Proline is the signature residue of the site considered here. It recurs along the surface loops of the target, a bacterial protein of the low molecular weight phosphatase family, among other nonpolar residues and several charged ones. The binder is a 64-residue minibinder with three helices.

Target sequence: MKTVLFLCTGNYYRSRYAEILFNAKAVEMGLEWNAVSRGLAPDPRNPGPMFRDTMKALQKQGISVENHLRLPMKVTEADFESNDHVVAVKEAEHRPMILRNFPQWLDQVEFWHVHDLDCCGPDEAFPHLDREVAALLLRLNDAIREPST

Starting binder sequence: MEYSDEEILRAVAMLAFEYELKDVPADEAEEKLSEFVKEKFGISFDEYIEKKADWIENGGKYIR

Computed backbone of the complex, before any changes:
């Protein structure tokens, strides 16, 4: 079982959405990949374990959220070491944070450009994440079918 | 009976999760969570937030 690590700042909104969506779709596809998520700087004052709009968007896709109850988790060096692929959801926001705290891993991170609530609402972020997660799943599925490398 | 930090955090997180699912307004949910924390565990909401911050930084385990 290979693993993807999704990163955002809070591990409350974007990375939780990506993690849960990825895992649901990987099961549907029979893909031998799993996702986890972490935050580069979680805020303990965020209400609940997960953003309500994240829960609603997943429920609209028929994905149960009750099995994903946990507090946000701050990323550690071990998380980079134990995951086969690392994605940070917004380069402009996350590249400086990773450079500061995890510079040896920076060149191994795939960056997306999914805006936080400070720029856009969930109505733009979730469709963007849907497209990025789907594209990633297809790439990982194709890599499994290439046994010579 | 004394409660561990993990027991406190799990109980509050489950209630907060329920409020999110029921679309309880954030200010109302915070007030209810503060009352719950004080009544059930005898600590202030600020003390709860400090425990949560420490857990997020150092504990990081699944609640369920």
């Amino acid at each position: 079982m290979k693993t993807v690590l999704f990163l955002c700042t809070g591990n409350y909104y974007r990375s939780r959405y990506a993690e849960i969506l990825f895992n649901a779709k990987a099961v549907e596809m029979g893909l031998e990949w799993n996702a986890v998520s972490r935050g580069l700087a979680p805020d303990p004052r965020n209400p609940g374990p997960m953003f309500r709009d994240t829960m609603k968007a997943l429920q609209k896709q028929g994905i149960s959220v009750e099995n994903h109850l946990r507090l946000p988790m701050k990323v550690t060096e071990a998380d980079f070491e134990s995951n086969d692929h690392v994605v940070a959801v917004k380069e402009a926001e996350h590249r400086p944070m990773i450079l500061r705290n995890f510079p040896q891993w920076l060149d191994q991170v795939e960056f997306w450009h999914v805006h936080d609530l400070d720029c856009c609402g969930p109505d733009e972020a979730f469709p963007h994440l849907d497209r990025e997660v789907a594209a990633l799943l297809l790439r990982l599925n194709d890599a499994i079918r290439e046994p010579s490398t | 009976m004394e409660y561990s930090d993990e027991e406190i955090l799990r109980a509050v997180a489950m209630l907060a999760f329920e409020y999110e699912l029921k679309d309880v307004p954030a200010d109302e949910a915070e007030e209810k969570l503060s009352e719950f924390v004080k009544e059930k565990f005898g600590i202030s909401f600020d003390e709860y937030i400090e425990k949560k911050a420490d857990w997020i930084e150092n504990g990081g385990k699944y609640i369920r």

All structures and binding effects below are computed, and however reasonable they look, none has been measured. Every edit is made in the binder, and each mutant is built on, and compared with, the best design so far. At first this is the starting design, which the prediction cannot place reliably on the target.

## Mutant 1: L9M + A53R

L9M + A53R leaves predicted affinity about where it was. A more flexible nonpolar side chain enters helix 1, and a long, positive one replaces alanine in helix 3. The binder's placement remains uncertain, so there are no dependable contacts to compare, and neither edit is kept.

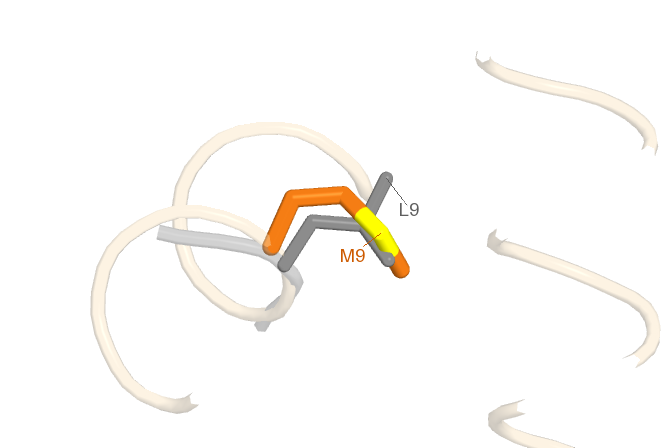
Binder edit L9M, with the old binder laid onto the new pose and no target residue near enough to draw; close-ups show the old side chain in gray, the new in orange and target residues in blue. Throughout, dashed lines are the polar contacts of just the one model drawn; only those that persist from model to model count as bonds in the text.

## Mutant 2: F17Y

With F17Y, predicted affinity falls. The edit adds a hydroxyl to an aromatic ring in helix 1. Neither version of the binder has a well-defined position on the target, so contacts cannot explain the loss. The starting design stays.

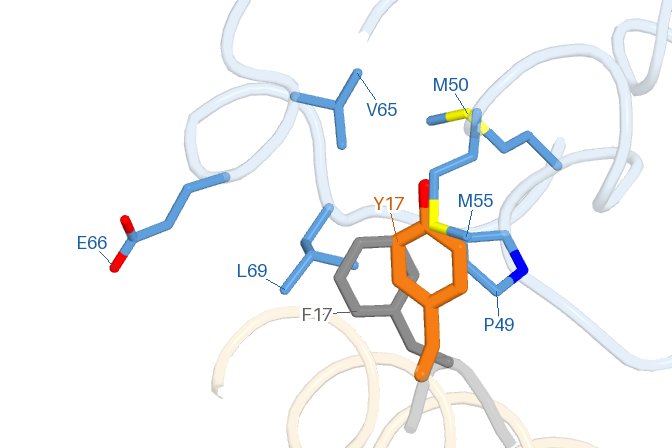
Binder edit F17Y, shown with target residues including P49, M55 and L69.

## Mutant 3: F17Y + E20Q

F17Y + E20Q comes out level with the starting design in the prediction. Since the tyrosine alone is unfavorable, swapping the glutamate in helix 1 for a neutral amide appears to offset it. The complex is still too uncertain to show how, and the pair is not retained.

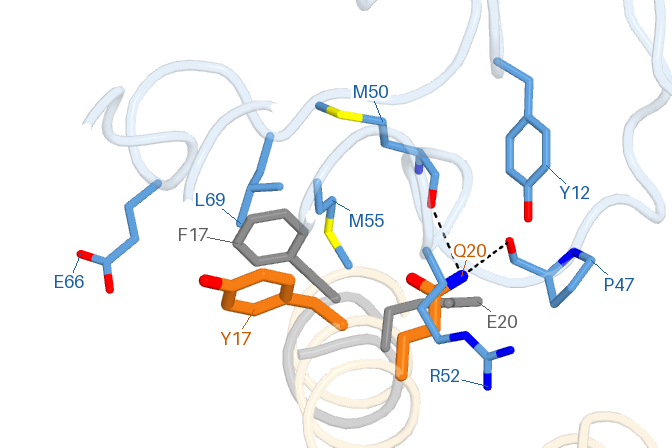
Binder edits F17Y + E20Q, with target residues including Y12, P47, R52 and M55.

## Mutant 4: A13S + R64Q

A13S + R64Q is predicted to be damaging. It adds a small hydroxyl to helix 1 and removes the positive side chain at the binder's C-terminus. No reliable binding mode emerges to assign the loss to either edit, and both are dropped.

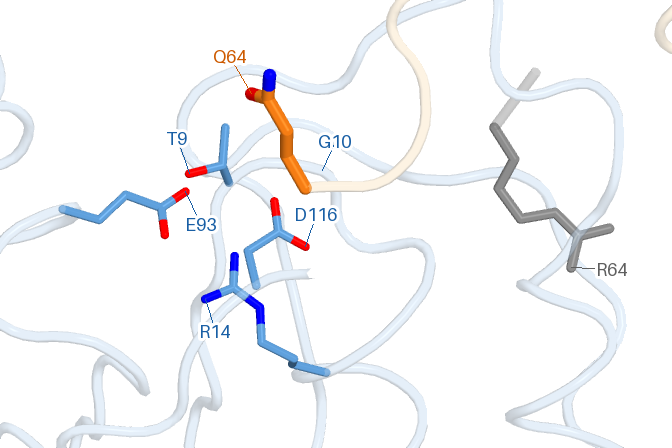
Binder edit R64Q, with the old binder laid onto the new pose, and target residues T9, G10, R14, E93 and D116.

## Mutant 5: A13S + E20Q

The modelled interaction gets stronger with A13S + E20Q, which becomes the best design so far. The binder now takes up a definite position. Its Q20 forms hydrogen bonds to the target's Y12 and to the backbone of target P47, and lies against target R52. Binder S13 only grazes the target's G48, P49 and L71.

Glutamine can donate hydrogen bonds as well as accept them, so it may suit exposed backbone carbonyls better than glutamate does. That would agree with mutant 3, but neither edit is tested alone, and the credit belongs to the pair.

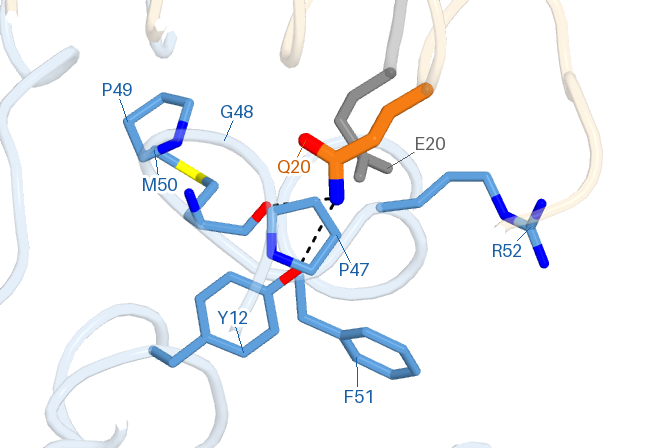
Binder edit E20Q, with target residues including Y12, P47 and R52.

## Mutant 6: I56P + R64M

I56P + R64M comes out behind in the prediction. Binder I56, in helix 3, had rested against the target's P42, P44, P72 and M73 and made a backbone hydrogen bond with target K74, whereas binder R64 only brushed target N67. The mutant loses its defined placement. Proline is the likelier cause, since it lacks a backbone NH and distorts helices, though the edits are not separated. Both are discarded.

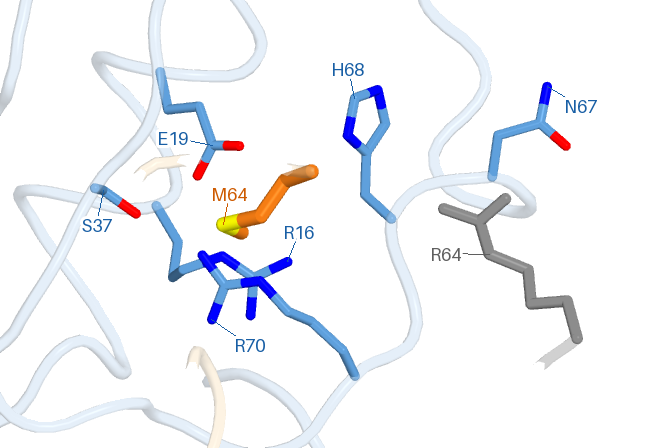
Binder edit R64M, laid onto the earlier design's pose, with target residues including N67, H68 and R70.

## Mutant 7: K52S + A53N

Predicted affinity drops with K52S + A53N, and the pair is set aside. In helix 3, binder K52 had hydrogen-bonded to the backbone of target P44 and N46 while lying along target P44 and L71. Binder A53 also touched that proline. Serine is probably too short to replace the lysine, and asparagine brings a polar group to a nonpolar contact. Either could explain why the binder no longer settles in one place.

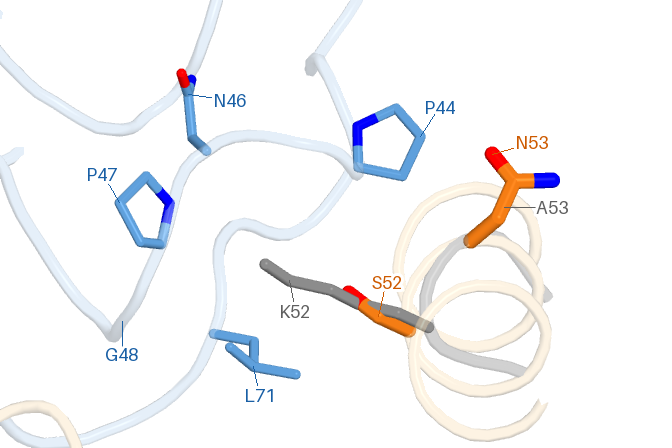
Binder edits K52S + A53N, with target residues P44, N46, P47, G48 and L71.

## Mutant 8: G60V

G60V is predicted to be tolerated, with no real gain. In the loop after helix 3, the glycine scarcely reached the target's M73, and the valine now sits against it. The added contact may be too peripheral to matter, or may be offset by lost backbone freedom. Glycine is retained.

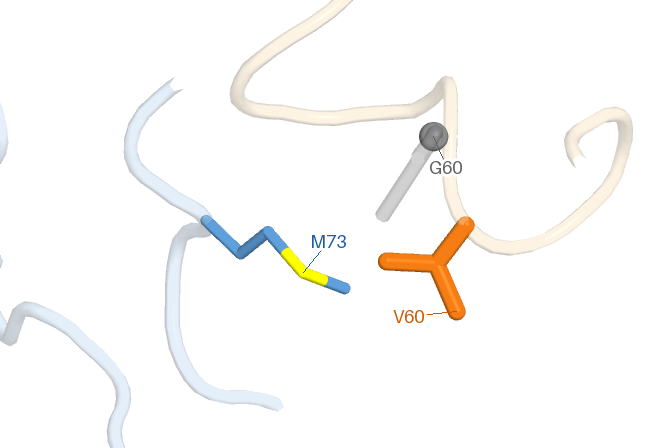
Binder edit G60V beside target M73.

## Mutant 9: L9I + A16V

The modelled interaction gets much weaker with L9I + A16V. In helix 1, binder L9 had touched the target's L71, and binder A16 had fitted against target P47. Both replacements branch close to the backbone, which helices accommodate less readily, and valine may crowd the proline. The binder's position becomes unreliable, and neither edit is carried forward.

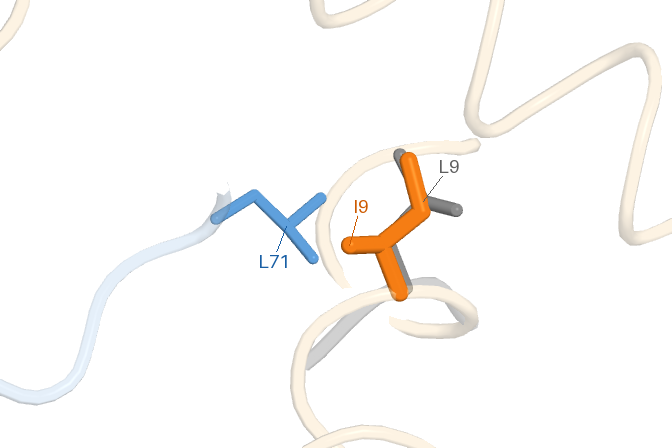
Binder edit L9I, laid onto the earlier design's pose, near target L71.

## Mutant 10: R64L

R64L raises predicted affinity and becomes the best design so far. The terminal arginine had made only glancing contact with the target's N67. Leucine instead nestles against target P49 and L69, and its backbone forms a hydrogen bond with that of L69.

This single edit suggests that a nonpolar side chain can anchor the binder's tail on this patch. Methionine, also nonpolar, appears here only alongside a helix-breaking proline in mutant 6, so that result says little against the idea.

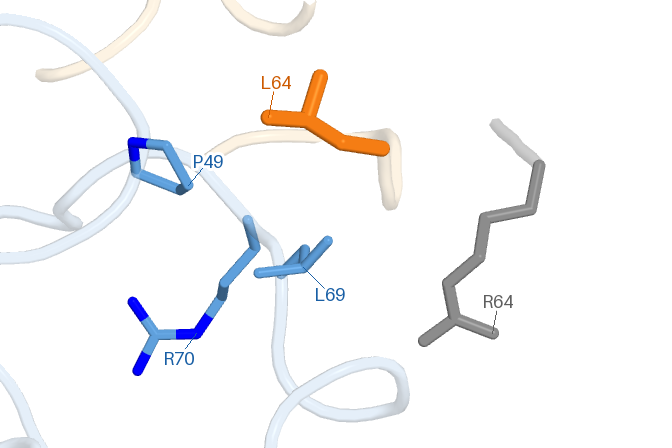
Binder edit R64L, with the old binder laid onto the new pose, and target residues P49, L69 and R70.

## Mutant 11: F17E

F17E is predicted to be severely damaging. The binder's phenylalanine had covered the target's P49, M55 and L69, and with glutamate no dependable complex remains. The likely reason is that a broad nonpolar contact gives way to a charge that is costly to bury against these residues. The edit is not kept.

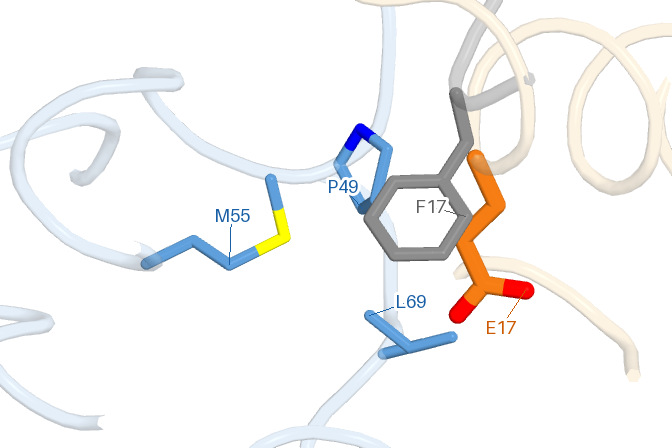
Binder edit F17E, laid onto the earlier design's pose, with target residues P49, M55 and L69.

## Mutant 12: F45W + I49A

F45W + I49A comes out far behind in the prediction and is dropped. In helix 3, binder I49 had leaned on the target's P44 and R45, while binder F45 only skimmed that arginine. Alanine removes most of the isoleucine's surface, and the bulkier tryptophan may disturb the binder's own fold. The placement becomes uncertain, and the two effects cannot be told apart.

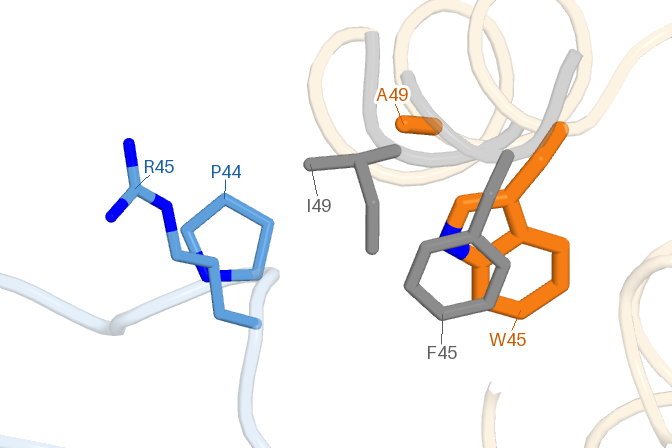
Binder edits F45W + I49A, with target residues P44 and R45.

## Mutant 13: F17Y + V24M

Predicted affinity rises with F17Y + V24M, making this the best design so far. Binder Y17 covers the same target residues as phenylalanine did: P49, M55 and L69. Binder position 24, in a loop, has no lasting target contact before or after.

Nearby, binder Q20 takes over from binder L21 against target M55 but loses its hydrogen bond to target Y12, and binder A16 loses contact with target P47. These shifts do not clearly explain the gain. F17Y alone was unfavorable in the starting design, so the benefit may depend on the methionine or on the edits kept since.

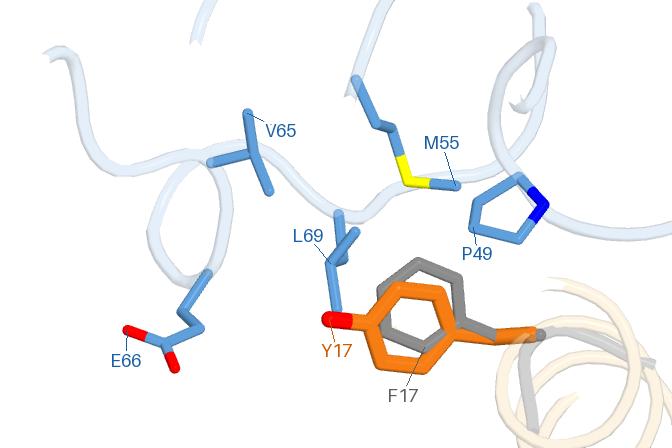
Binder edit F17Y, with target residues including P49, M55 and L69.

## Mutant 14: Y17V + K52S

With Y17V + K52S, predicted affinity falls sharply. Valine removes the ring that spanned the target's P49, M55 and L69. Serine removes the lysine that reached the backbone of target P44 and N46 and lay beside target L71. Shortening both side chains plausibly undermines helices 1 and 3 at the interface together, and the binder again lacks a settled position. Neither edit is retained.

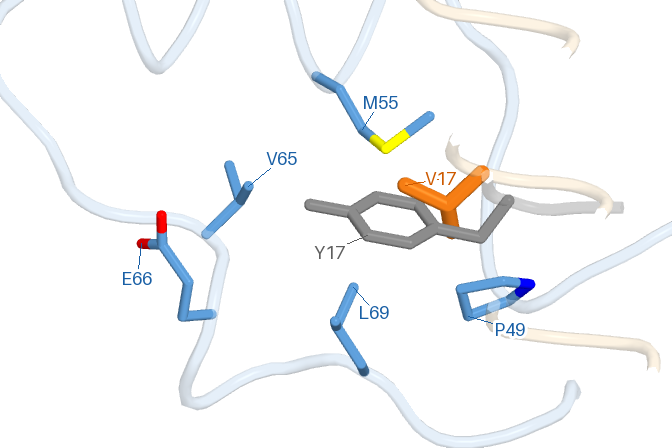
Binder edit Y17V, with target residues including P49, M55 and L69.

## Mutant 15: I56F + Y62L

I56F + Y62L comes out far ahead in the prediction and becomes the best design so far. Binder F56 keeps the isoleucine's contacts with the target's P42, P44 and P72 and extends to target L71, although the backbone hydrogen bond to target K74 is lost. In the tail, binder Y62 had no consistent partner, whereas L62 rests against target L71 and hydrogen-bonds to it, backbone to backbone.

Elsewhere, binder K61 meets target M73, binder A16 returns to target P47, and the backbone bond between binder L64 and target L69 shows up again. Binder L9 leaves target L71. Aromatic rings pair well with prolines, and the tail now seems to run along the target like a short strand. Both features may contribute, but their shares are unknown.

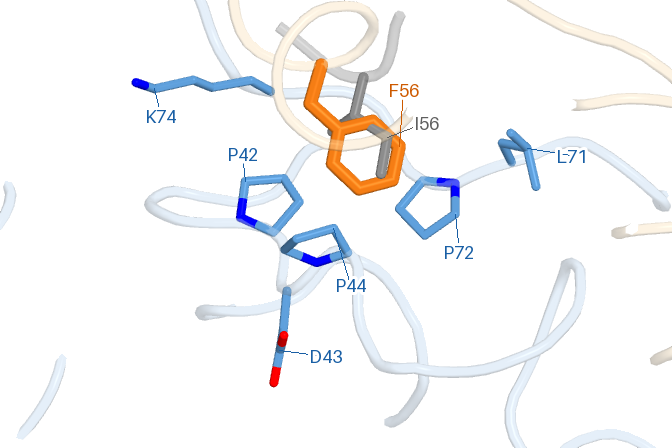
Binder edit I56F, with target residues including P42, P44, L71 and P72.

## Mutant 16: W55F + I63N

The modelled interaction is essentially unchanged by W55F + I63N. Binder F55, in helix 3, reaches the target's L71, which the tryptophan did not steadily touch, but binder K52 and F56 lose contact with it, suggesting an even exchange. Binder position 63 merely brushes target L69 and R70 with either side chain. Binder Q20 regains its hydrogen bond to target Y12 without any net predicted benefit, and the pair is not kept.

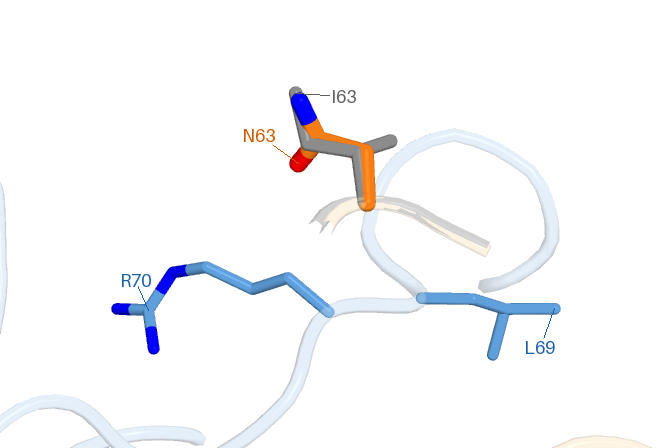
Binder edit I63N, with target residues L69 and R70.

## Mutant 17: D46F + E57Q

D46F + E57Q is predicted to be neutral. Both positions lie in helix 3. Binder D46 had grazed the target's R45, and phenylalanine finds no stable contact. Binder E57 had lain against target K74 and formed a salt bridge with it, while glutamine makes a hydrogen bond instead, so the charge appears dispensable in this setting. The bond from binder Q20 to target Y12 also returns. Neither edit is carried forward.

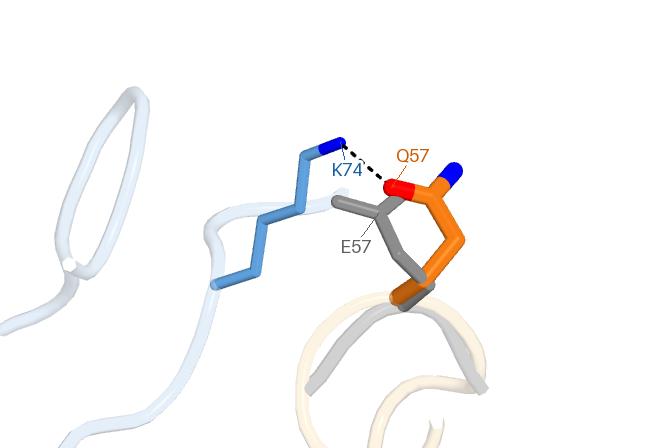
Binder edit E57Q beside target K74.

## The resulting design

The best design overall is mutant 15, which carries A13S + F17Y + E20Q + V24M + I56F + Y62L + R64L. Its predicted affinity is far above that of the starting design, and its interface is modelled with confidence.

Final binder sequence: MEYSDEEILRAVSMLAYEYQLKDMPADEAEEKLSEFVKEKFGISFDEYIEKKADWFENGGKLIL

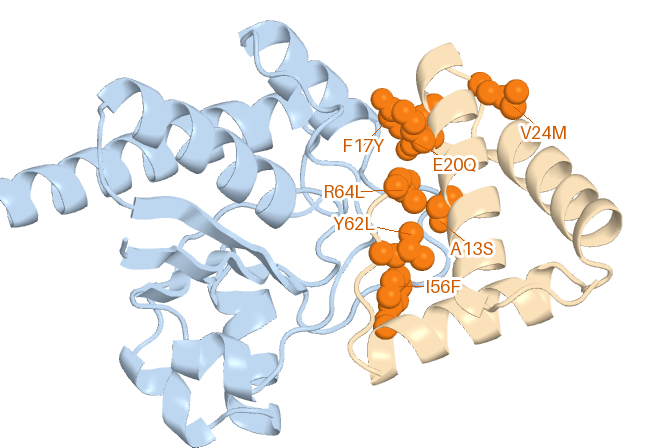
The whole final complex, with the target in pale blue, the binder in pale orange and side chains that differ from the start as orange spheres.

## What this target wants from a binder

The predictions favor covering two nonpolar patches. The target's P49, M55 and L69 suit an aromatic ring at binder position 17, with leucine at binder position 64 alongside. The target's P42, P44, L71 and P72 are met by phenylalanine at binder position 56, with leucine at 62 sharing L71. These two leucines also hold the tail to the target through backbone hydrogen bonds.

Around the patches, the favored design keeps small alanines at binder positions 16 and 53, against target P47 and P44 respectively, and isoleucine at 49, against target P44 and R45. Longer polar side chains reach the target's backbone: binder K52 bonds to P44 and N46, and binder Q20 now bonds to M50. Most of these preferences rest on paired edits. Salt bridges join binder D23 to target R52 and K56, binder E30 to target R45, and binder E57 to target K74, but the first two binder residues are untested and the third appears replaceable.

The clearest thing to avoid, according to the predictions, is a negative charge at binder position 17. Paired edits also caution against shortening binder residues 17, 49 or 52, placing proline at 56, or introducing branching near the backbone at 9 and 16. The edits tried at binder positions 46, 55, 57, 60 and 63 are predicted to be tolerated but bring no gain.